The target is the tRNA-binding domain of the phenylalanine--tRNA ligase beta subunit from Anaplasma marginale.

Target sequence: GQDPAPFVVARVGAVKPHPSADKLKVCEVFDGADHMQVVCGASNVREGMLSVLARCGAVMPNGGPTIVEAVLRGVKSHGMLCSADELGVQGWRAQDSGILDLPSSDYEVGDSFF

Starting minibinder sequence: DPLITILFKAALSLIDVETPADLRELVPHVHEARARVEANRDSLSADAVKNYRRMERRFKRNQKKYGVPDNAQ

In silico complex, binder last:
């Protein structure tokens, strides 16, 4: 289709401290086609991981918000890296409160997550 | 769609397996997912097929790693 998938498997690149918010990181994220900046507050974000990017325009499930480009404590963010709870797909054993950490053996950057 | 939900849950749960007991706990859920796929095989969406493959691949890998057969528990 012509419209990009709202939730896509994405690779986290460089991860840097947020200049003015101790609990935030400024991440480069690659969605299979483009690199973008995403601000992330999850404790488990790391360079090289595969996670799920909610692109700007994505409507989060279960009455959640529409993801928009935002300025978080002075830094632009072009999407959101998602936890299982935020995506409404928490498994029977999901105890991780962080963003999804997907094995590269099972997931490919650029694939629609759903 | 209850089928896609079950497949997502199974695939995600299998990522977090760290012990044979973790895997044994999930065996009944994998069997339920398989049964639902079989019951609906003529109408599976591409997303369902994709997530079924992810679940099966991860389950087989975990079975080999932890020594848990299909009929455990």
């Amino acid at each position: 289709g012509q419209d990009p998938a709202p939730f896509v498997v994405a690779r986290v690149g460089a991860v840097k401290p947020h200049p003015s918010a101790d609990k935030l990181k400024v991440c480069e994220v690659f969605d299979g086609a483009d690199h973008m900046q995403v601000v992330c507050g999850a404790s488990n974000v790391r360079e090289g991981m595969l996670s799920v990017l909610a692109r700007c325009g994505a409507v989060m499930p279960n009455g959640g918000p529409t993801i928009v480009e935002a300025v978080l404590r002075g830094v632009k963010s072009h999407g959101m890296l998602c936890s299982a709870d935020e995506l409404g797909v928490q498994g029977w054993r999901a105890q991780d409160s962080g963003i999804l950490d997907l094995p590269s053996s099972d997931y490919e950057v650029g694939d629609s997550f759903f | 769609d209850p089928l896609i939900t079950i497949l997502f849950k199974a695939a995600l749960s299998l990522i977090d397996v760290e012990t044979p007991a973790d895997l044994r706990e999930l065996v009944p859920h994998v069997h339920e997912a398989r049964a639902r796929v079989e019951a609906n095989r003529d109408s599976l969406s591409a997303d369902a097929v994709k997530n079924y493959r992810r679940m099966e691949r991860r389950f087989k890998r975990n079975q080999k790693k932890y020594g848990v057969p299909d009929n455990a528990q």

All structures and outcomes here are computed rather than measured, so real binding may differ.

## Trial 1: D47W

Asp47, in the binder's third helix, only grazes target Phe114. Replacing it with tryptophan is predicted to be deleterious. The model cannot place this variant reliably, so contacts offer no explanation. The starting design remains the reference, the best design so far, on which each new change is made.

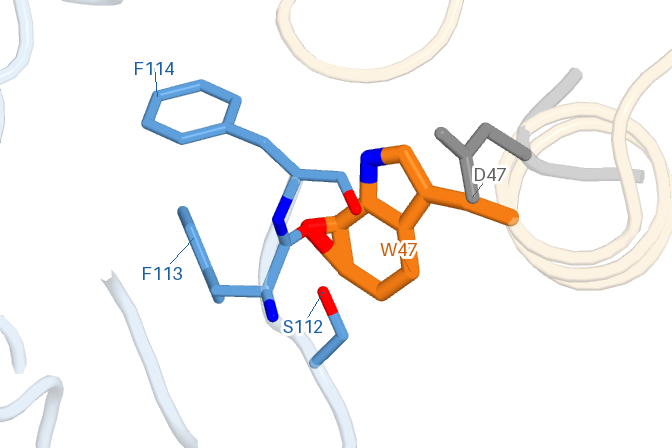
D47W beside target Ser112, Phe113 and Phe114, with the old side chain gray, the new one orange and target residues blue. The close-ups each come from a single predicted structure, whose polar contacts are dashed; the text follows the consensus of the predictions, so the two can differ.

## Trial 2: A11M

Ala11, in the binder's first helix, scarcely reaches target Tyr107. With methionine here, the design is far more likely to bind, by the model, and becomes the reference.

Met11 lies against target Asp106 and Tyr107, probably filling space that alanine leaves empty. Elsewhere, binder Leu12 gains contact with target Leu100, and binder Arg61 forms a salt bridge with target Asp106.

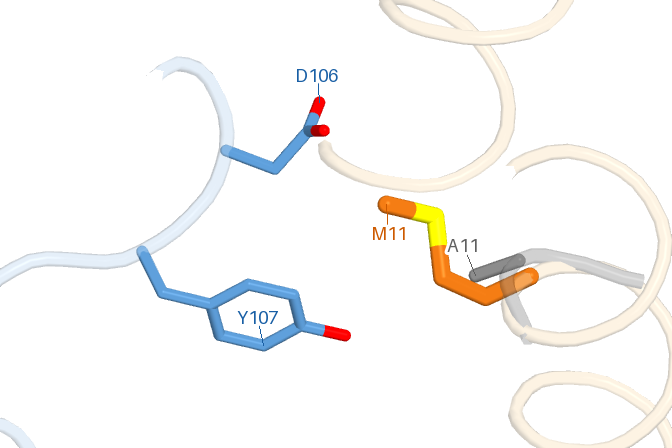
A11M with target Asp106 and Tyr107.

## Trial 3: I4V

Binder Ile4, early in the first helix, has no steady contact with the target. Shortening it to valine makes binding less likely, by the model.

Val4 makes no steady contact either. Binder Ile6 loses touch with target Trp92, while binder Leu26 gains it, but such indirect shifts do not clearly explain the result. Ile4 stays.

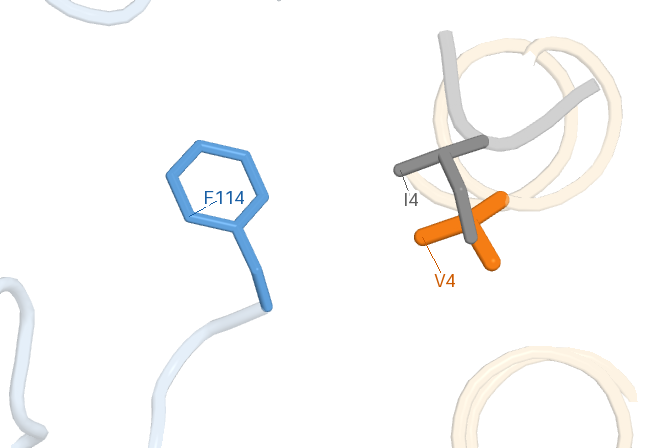
I4V with target Phe114.

## Trial 4: T5I

The neighboring binder residue, Thr5, also lacks a stable target partner. A change to isoleucine is predicted to be neutral. Ile5 brushes target Gly88, Val89 and Phe114, perhaps too lightly for its added nonpolar surface to matter. The reference keeps threonine.

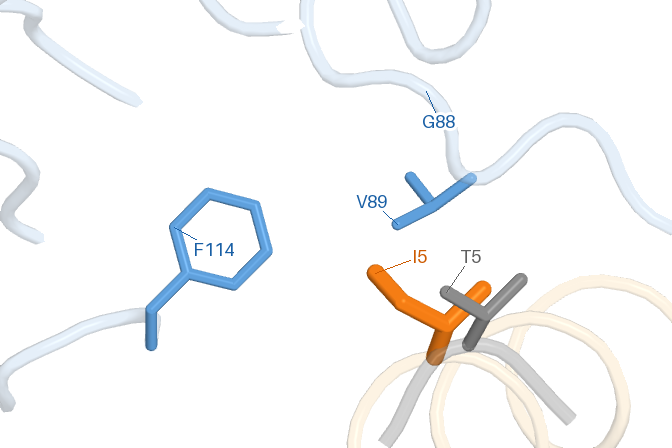
T5I near target Gly88, Val89 and Phe114.

## Trial 5: R58Y

Arg58, in the binder's third helix, forms a hydrogen bond to target Ser105 and a salt bridge with target Asp106. Tyrosine in its place is predicted to be strongly deleterious.

No dependable bound structure emerges. Losing the positive charge beside Asp106 is a plausible cause, inferred from what arginine does in the reference.

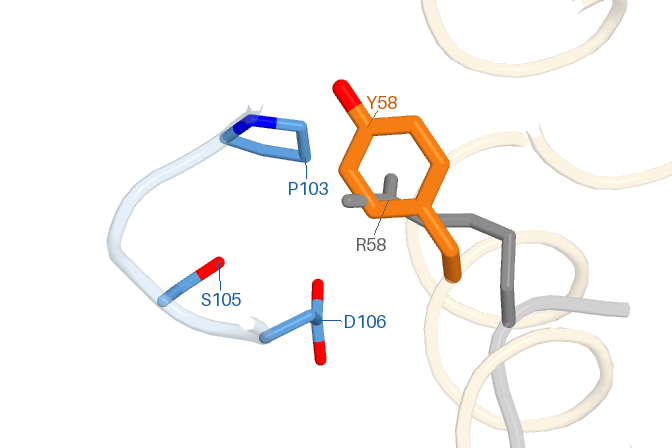
R58Y with target Pro103, Ser105 and Asp106.

## Trial 6: M11Q

Binder Met11 rests against target Asp106 and Tyr107, and glutamine offers similar length with a polar tip. By the model, this variant is less likely to bind than the reference.

Gln11 makes a hydrogen bond to Tyr107 but lacks methionine's packing. An amide gives up favorable interactions with water on entering an interface, so the new bond may not repay the loss of nonpolar contact.

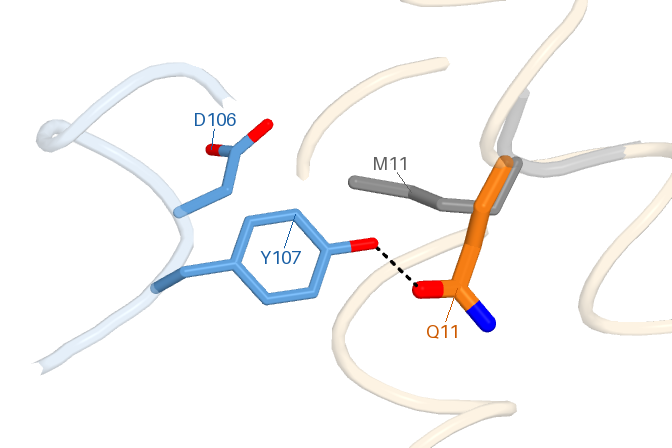
M11Q beside target Asp106 and Tyr107.

## Trial 7: V17E

Val17, in the loop after the binder's first helix, makes glancing contact with target Arg93. The change to glutamate leaves the design much less likely to bind, by the model.

The variant's placement is uncertain, leaving the cause unresolved. Putting a negative charge near an arginine does not guarantee a useful salt bridge.

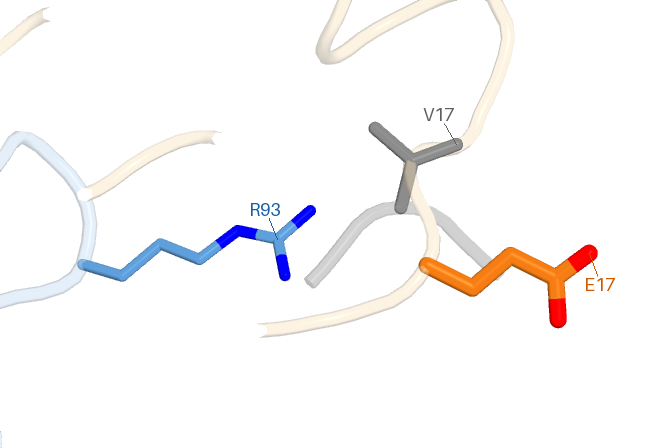
V17E with target Arg93.

## Trial 8: R58F

Phenylalanine now replaces binder Arg58, the polar partner of target Ser105 and Asp106. The predicted effect is strongly deleterious.

Phe58 touches Asp106 but supplies neither the hydrogen bond nor the salt bridge, and binder Met11 loses its contacts with target Asp106 and Tyr107. Together with R58Y, this suggests that an aromatic ring cannot stand in for arginine's charged tip.

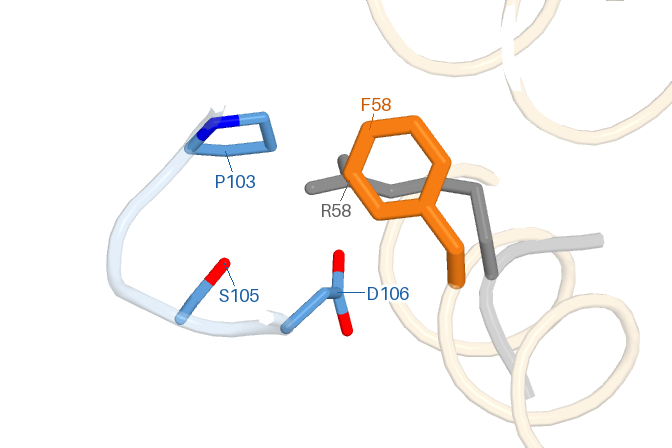
R58F near target Pro103, Ser105 and Asp106.

## Trial 9: R54W

One helical turn away, binder Arg54 donates a hydrogen bond to the backbone of target Asp106 and lies along target Tyr107. Tryptophan here makes binding far less likely, by the model.

There is no trustworthy arrangement to inspect. A rigid ring system may be unable to combine packing with backbone hydrogen bonding as the flexible arginine does.

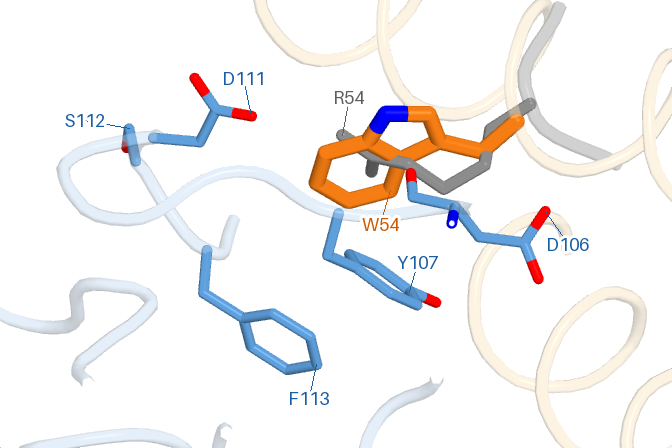
R54W with target Asp106, Tyr107, Asp111, Ser112 and Phe113.

## Trial 10: A10V

Ala10, in the binder's first helix, sits against target Trp92. Enlarging it to valine is predicted to be beneficial, and A10V joins A11M in the reference.

Val10 keeps the same partner, and its extra methyl groups probably fit the ring more snugly. Binder Lys9 also gains contact with target Val89, and binder Ser13 with target Arg93.

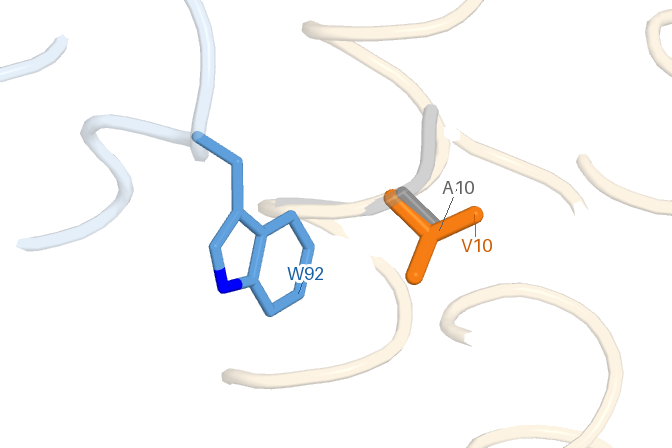
A10V beside target Trp92.

## Trial 11: V10F

Binder Val10, in contact with target Trp92, is enlarged to phenylalanine. This design is much less likely to bind, by the model, so valine stays.

Phe10 still meets Trp92, but contacts shift elsewhere: binder Lys9 leaves target Gly91, for example, and binder Lys50 and Arg54 pair with target Asp111. The series suggests a size optimum, with alanine too small and phenylalanine too bulky.

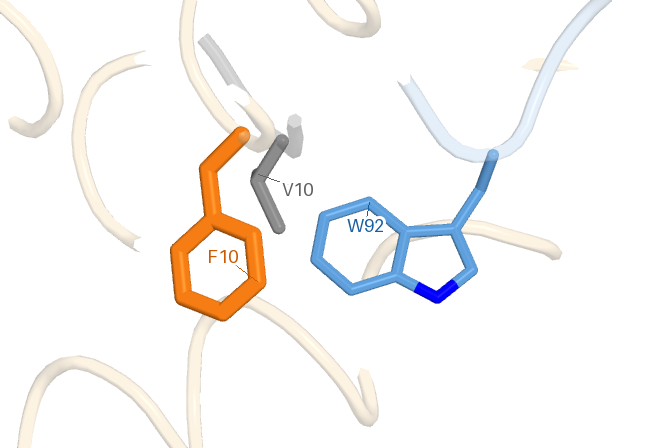
V10F beside target Trp92.

## Trial 12: D16A

Asp16, at the end of the binder's first helix, has only marginal contact with target Arg93 in the reference. Alanine here is predicted to be beneficial and is carried forward.

Ala16 nestles against target Arg93, Ala94 and Gln95. Binder Ser13 gains a hydrogen bond to the backbone of Arg93, and binder Glu25 a salt bridge with its side chain. A small, uncharged residue may let this target loop settle closer.

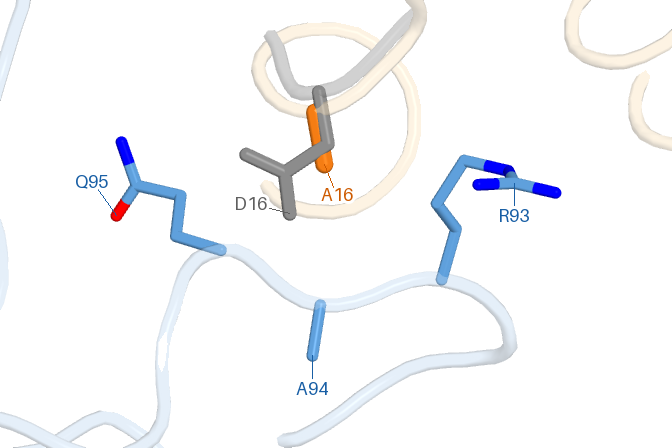
D16A with target Arg93, Ala94 and Gln95.

## Trial 13: M11V

Valine replaces binder Met11, which spans target Asp106 and Tyr107. The change is predicted to be deleterious. Val11 only skims Tyr107, much as alanine does. Taken with M11Q, this suggests that the position needs both reach and nonpolar character.

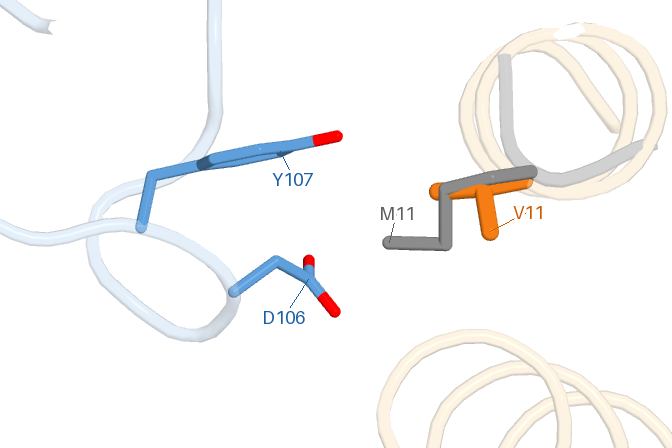
M11V near target Asp106 and Tyr107.

## Trial 14: F8V

Phe8, in the binder's first helix, contacts target Val89, Phe113 and Phe114. With valine instead, the design is more likely to bind, by the model, and becomes the reference.

Val8 retains Val89 and Phe113, while binder Ile4 picks up Phe114 and binder Leu12 reaches Phe113. The smaller side chain may give its helical neighbors room to share this nonpolar patch.

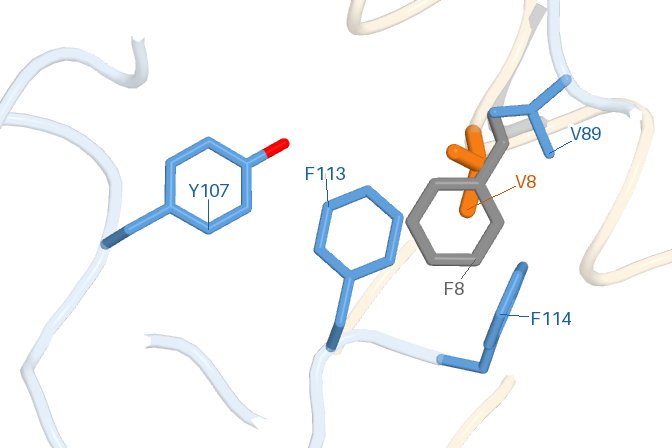
F8V with target Val89, Tyr107, Phe113 and Phe114.

## Trial 15: I4V

Binder Ile4, now touching target Phe114, is again shortened to valine. The predicted effect is neutral, and the reference keeps isoleucine.

Val4 preserves the contact, so the extra carbon seems dispensable here. The contrast with trial 3 shows that a change's effect can depend on the surrounding sequence.

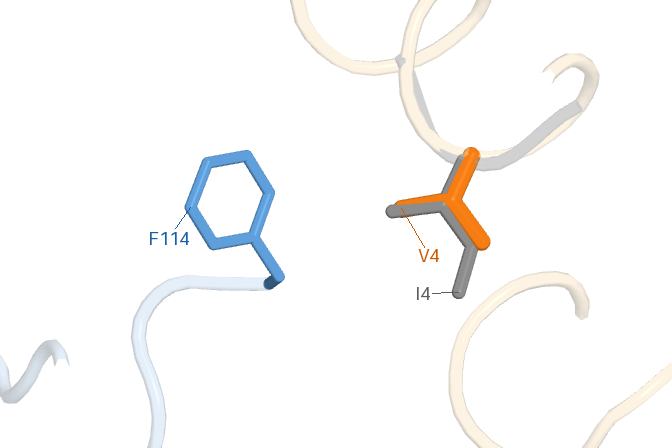
I4V beside target Phe114.

## Trial 16: K9Y

Lys9, in the binder's first helix, runs along target Val89, Gly91 and Trp92. By the model, tyrosine at this position makes the design less likely to bind.

Tyr9 contacts target Gln90, Gly91 and Trp92. However, binder Val10 loses Trp92, and binder Ser13 loses its hydrogen bond to the backbone of target Arg93. The ring may disturb how this loop sits along the helix.

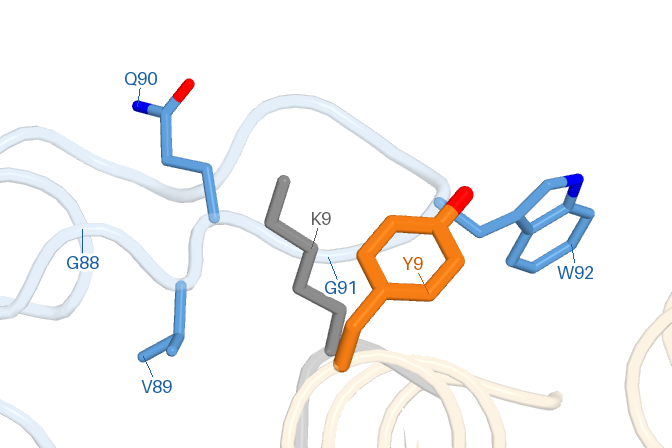
K9Y with the target loop from Gly88 to Trp92.

## Trial 17: K50S

Lys50, in the binder's third helix, forms hydrogen bonds to the backbone of target Ser112 and Phe114. With serine, the design is about as likely to bind, by the model, and the reference is unchanged.

Ser50 has no lasting target contact. The lysine's bonds apparently add little, perhaps because water can satisfy the same backbone groups.

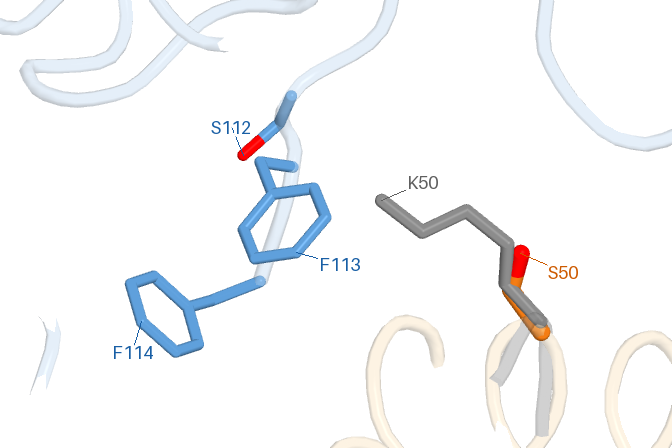
K50S near target Ser112, Phe113 and Phe114.

## Trial 18: K9M

Methionine replaces binder Lys9 alongside target Val89, Gly91 and Trp92. This change is predicted to be neutral and is not kept.

Met9 holds those contacts and adds target Gln90. Considered with K9Y, this suggests that a slender, flexible chain matters more here than charge.

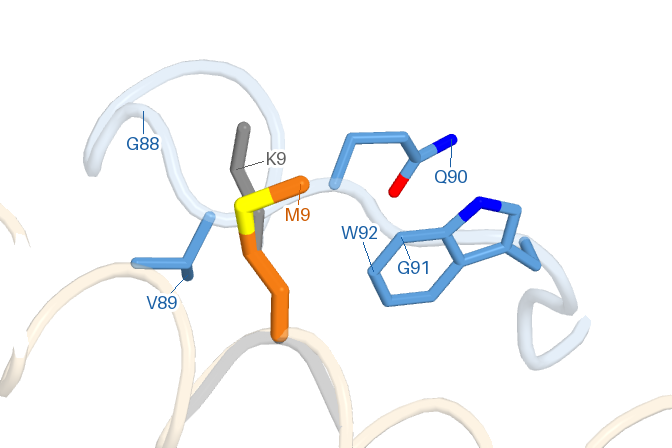
K9M with the target loop from Gly88 to Trp92.

## What the predictions favor

The best design comes from trial 14 and carries F8V, A10V, A11M and D16A. By the model, it is far more likely to bind than the starting design, and its interface is predicted with confidence.

Final sequence: DPLITILVKVMLSLIAVETPADLRELVPHVHEARARVEANRDSLSADAVKNYRRMERRFKRNQKKYGVPDNAQ

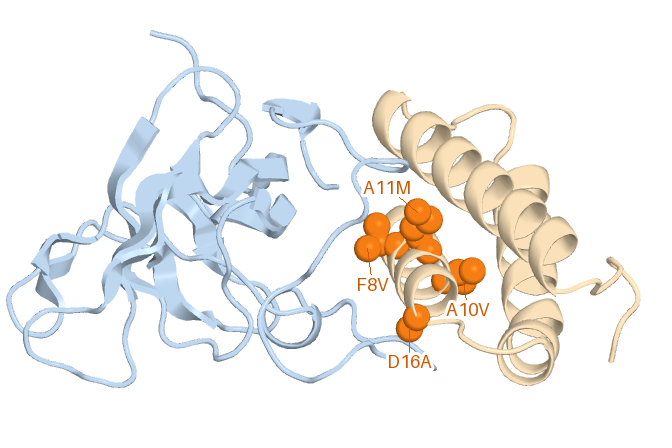
The final complex, with the target pale blue, the binder pale orange and side chains that differ from the start as orange spheres.

The target presents mostly loops, and along the binder's first helix the predictions favor closely matched side-chain sizes. Position 11 does best with long, nonpolar methionine against target Asp106 and Tyr107. Valine suits position 10, against target Trp92, and position 8, against target Val89 and Phe113. Alanine suits position 16, beside target Arg93 to Gln95, while position 9 accepts flexible lysine or methionine.

On the binder's third helix, the predictions favor keeping Arg54 and Arg58 for their polar contacts around target Asp106, although only aromatic replacements are tested. Binder Lys50 appears dispensable. Binder Asp22, His29 and Arg61 also engage target Arg93, Trp92 and Asp106, respectively, but their importance is untested.

In the binder, the predictions argue against the aromatic residues tried at positions 8, 9, 10, 47, 54 and 58, a short or polar side chain at 11, and an acidic one at 16 or 17.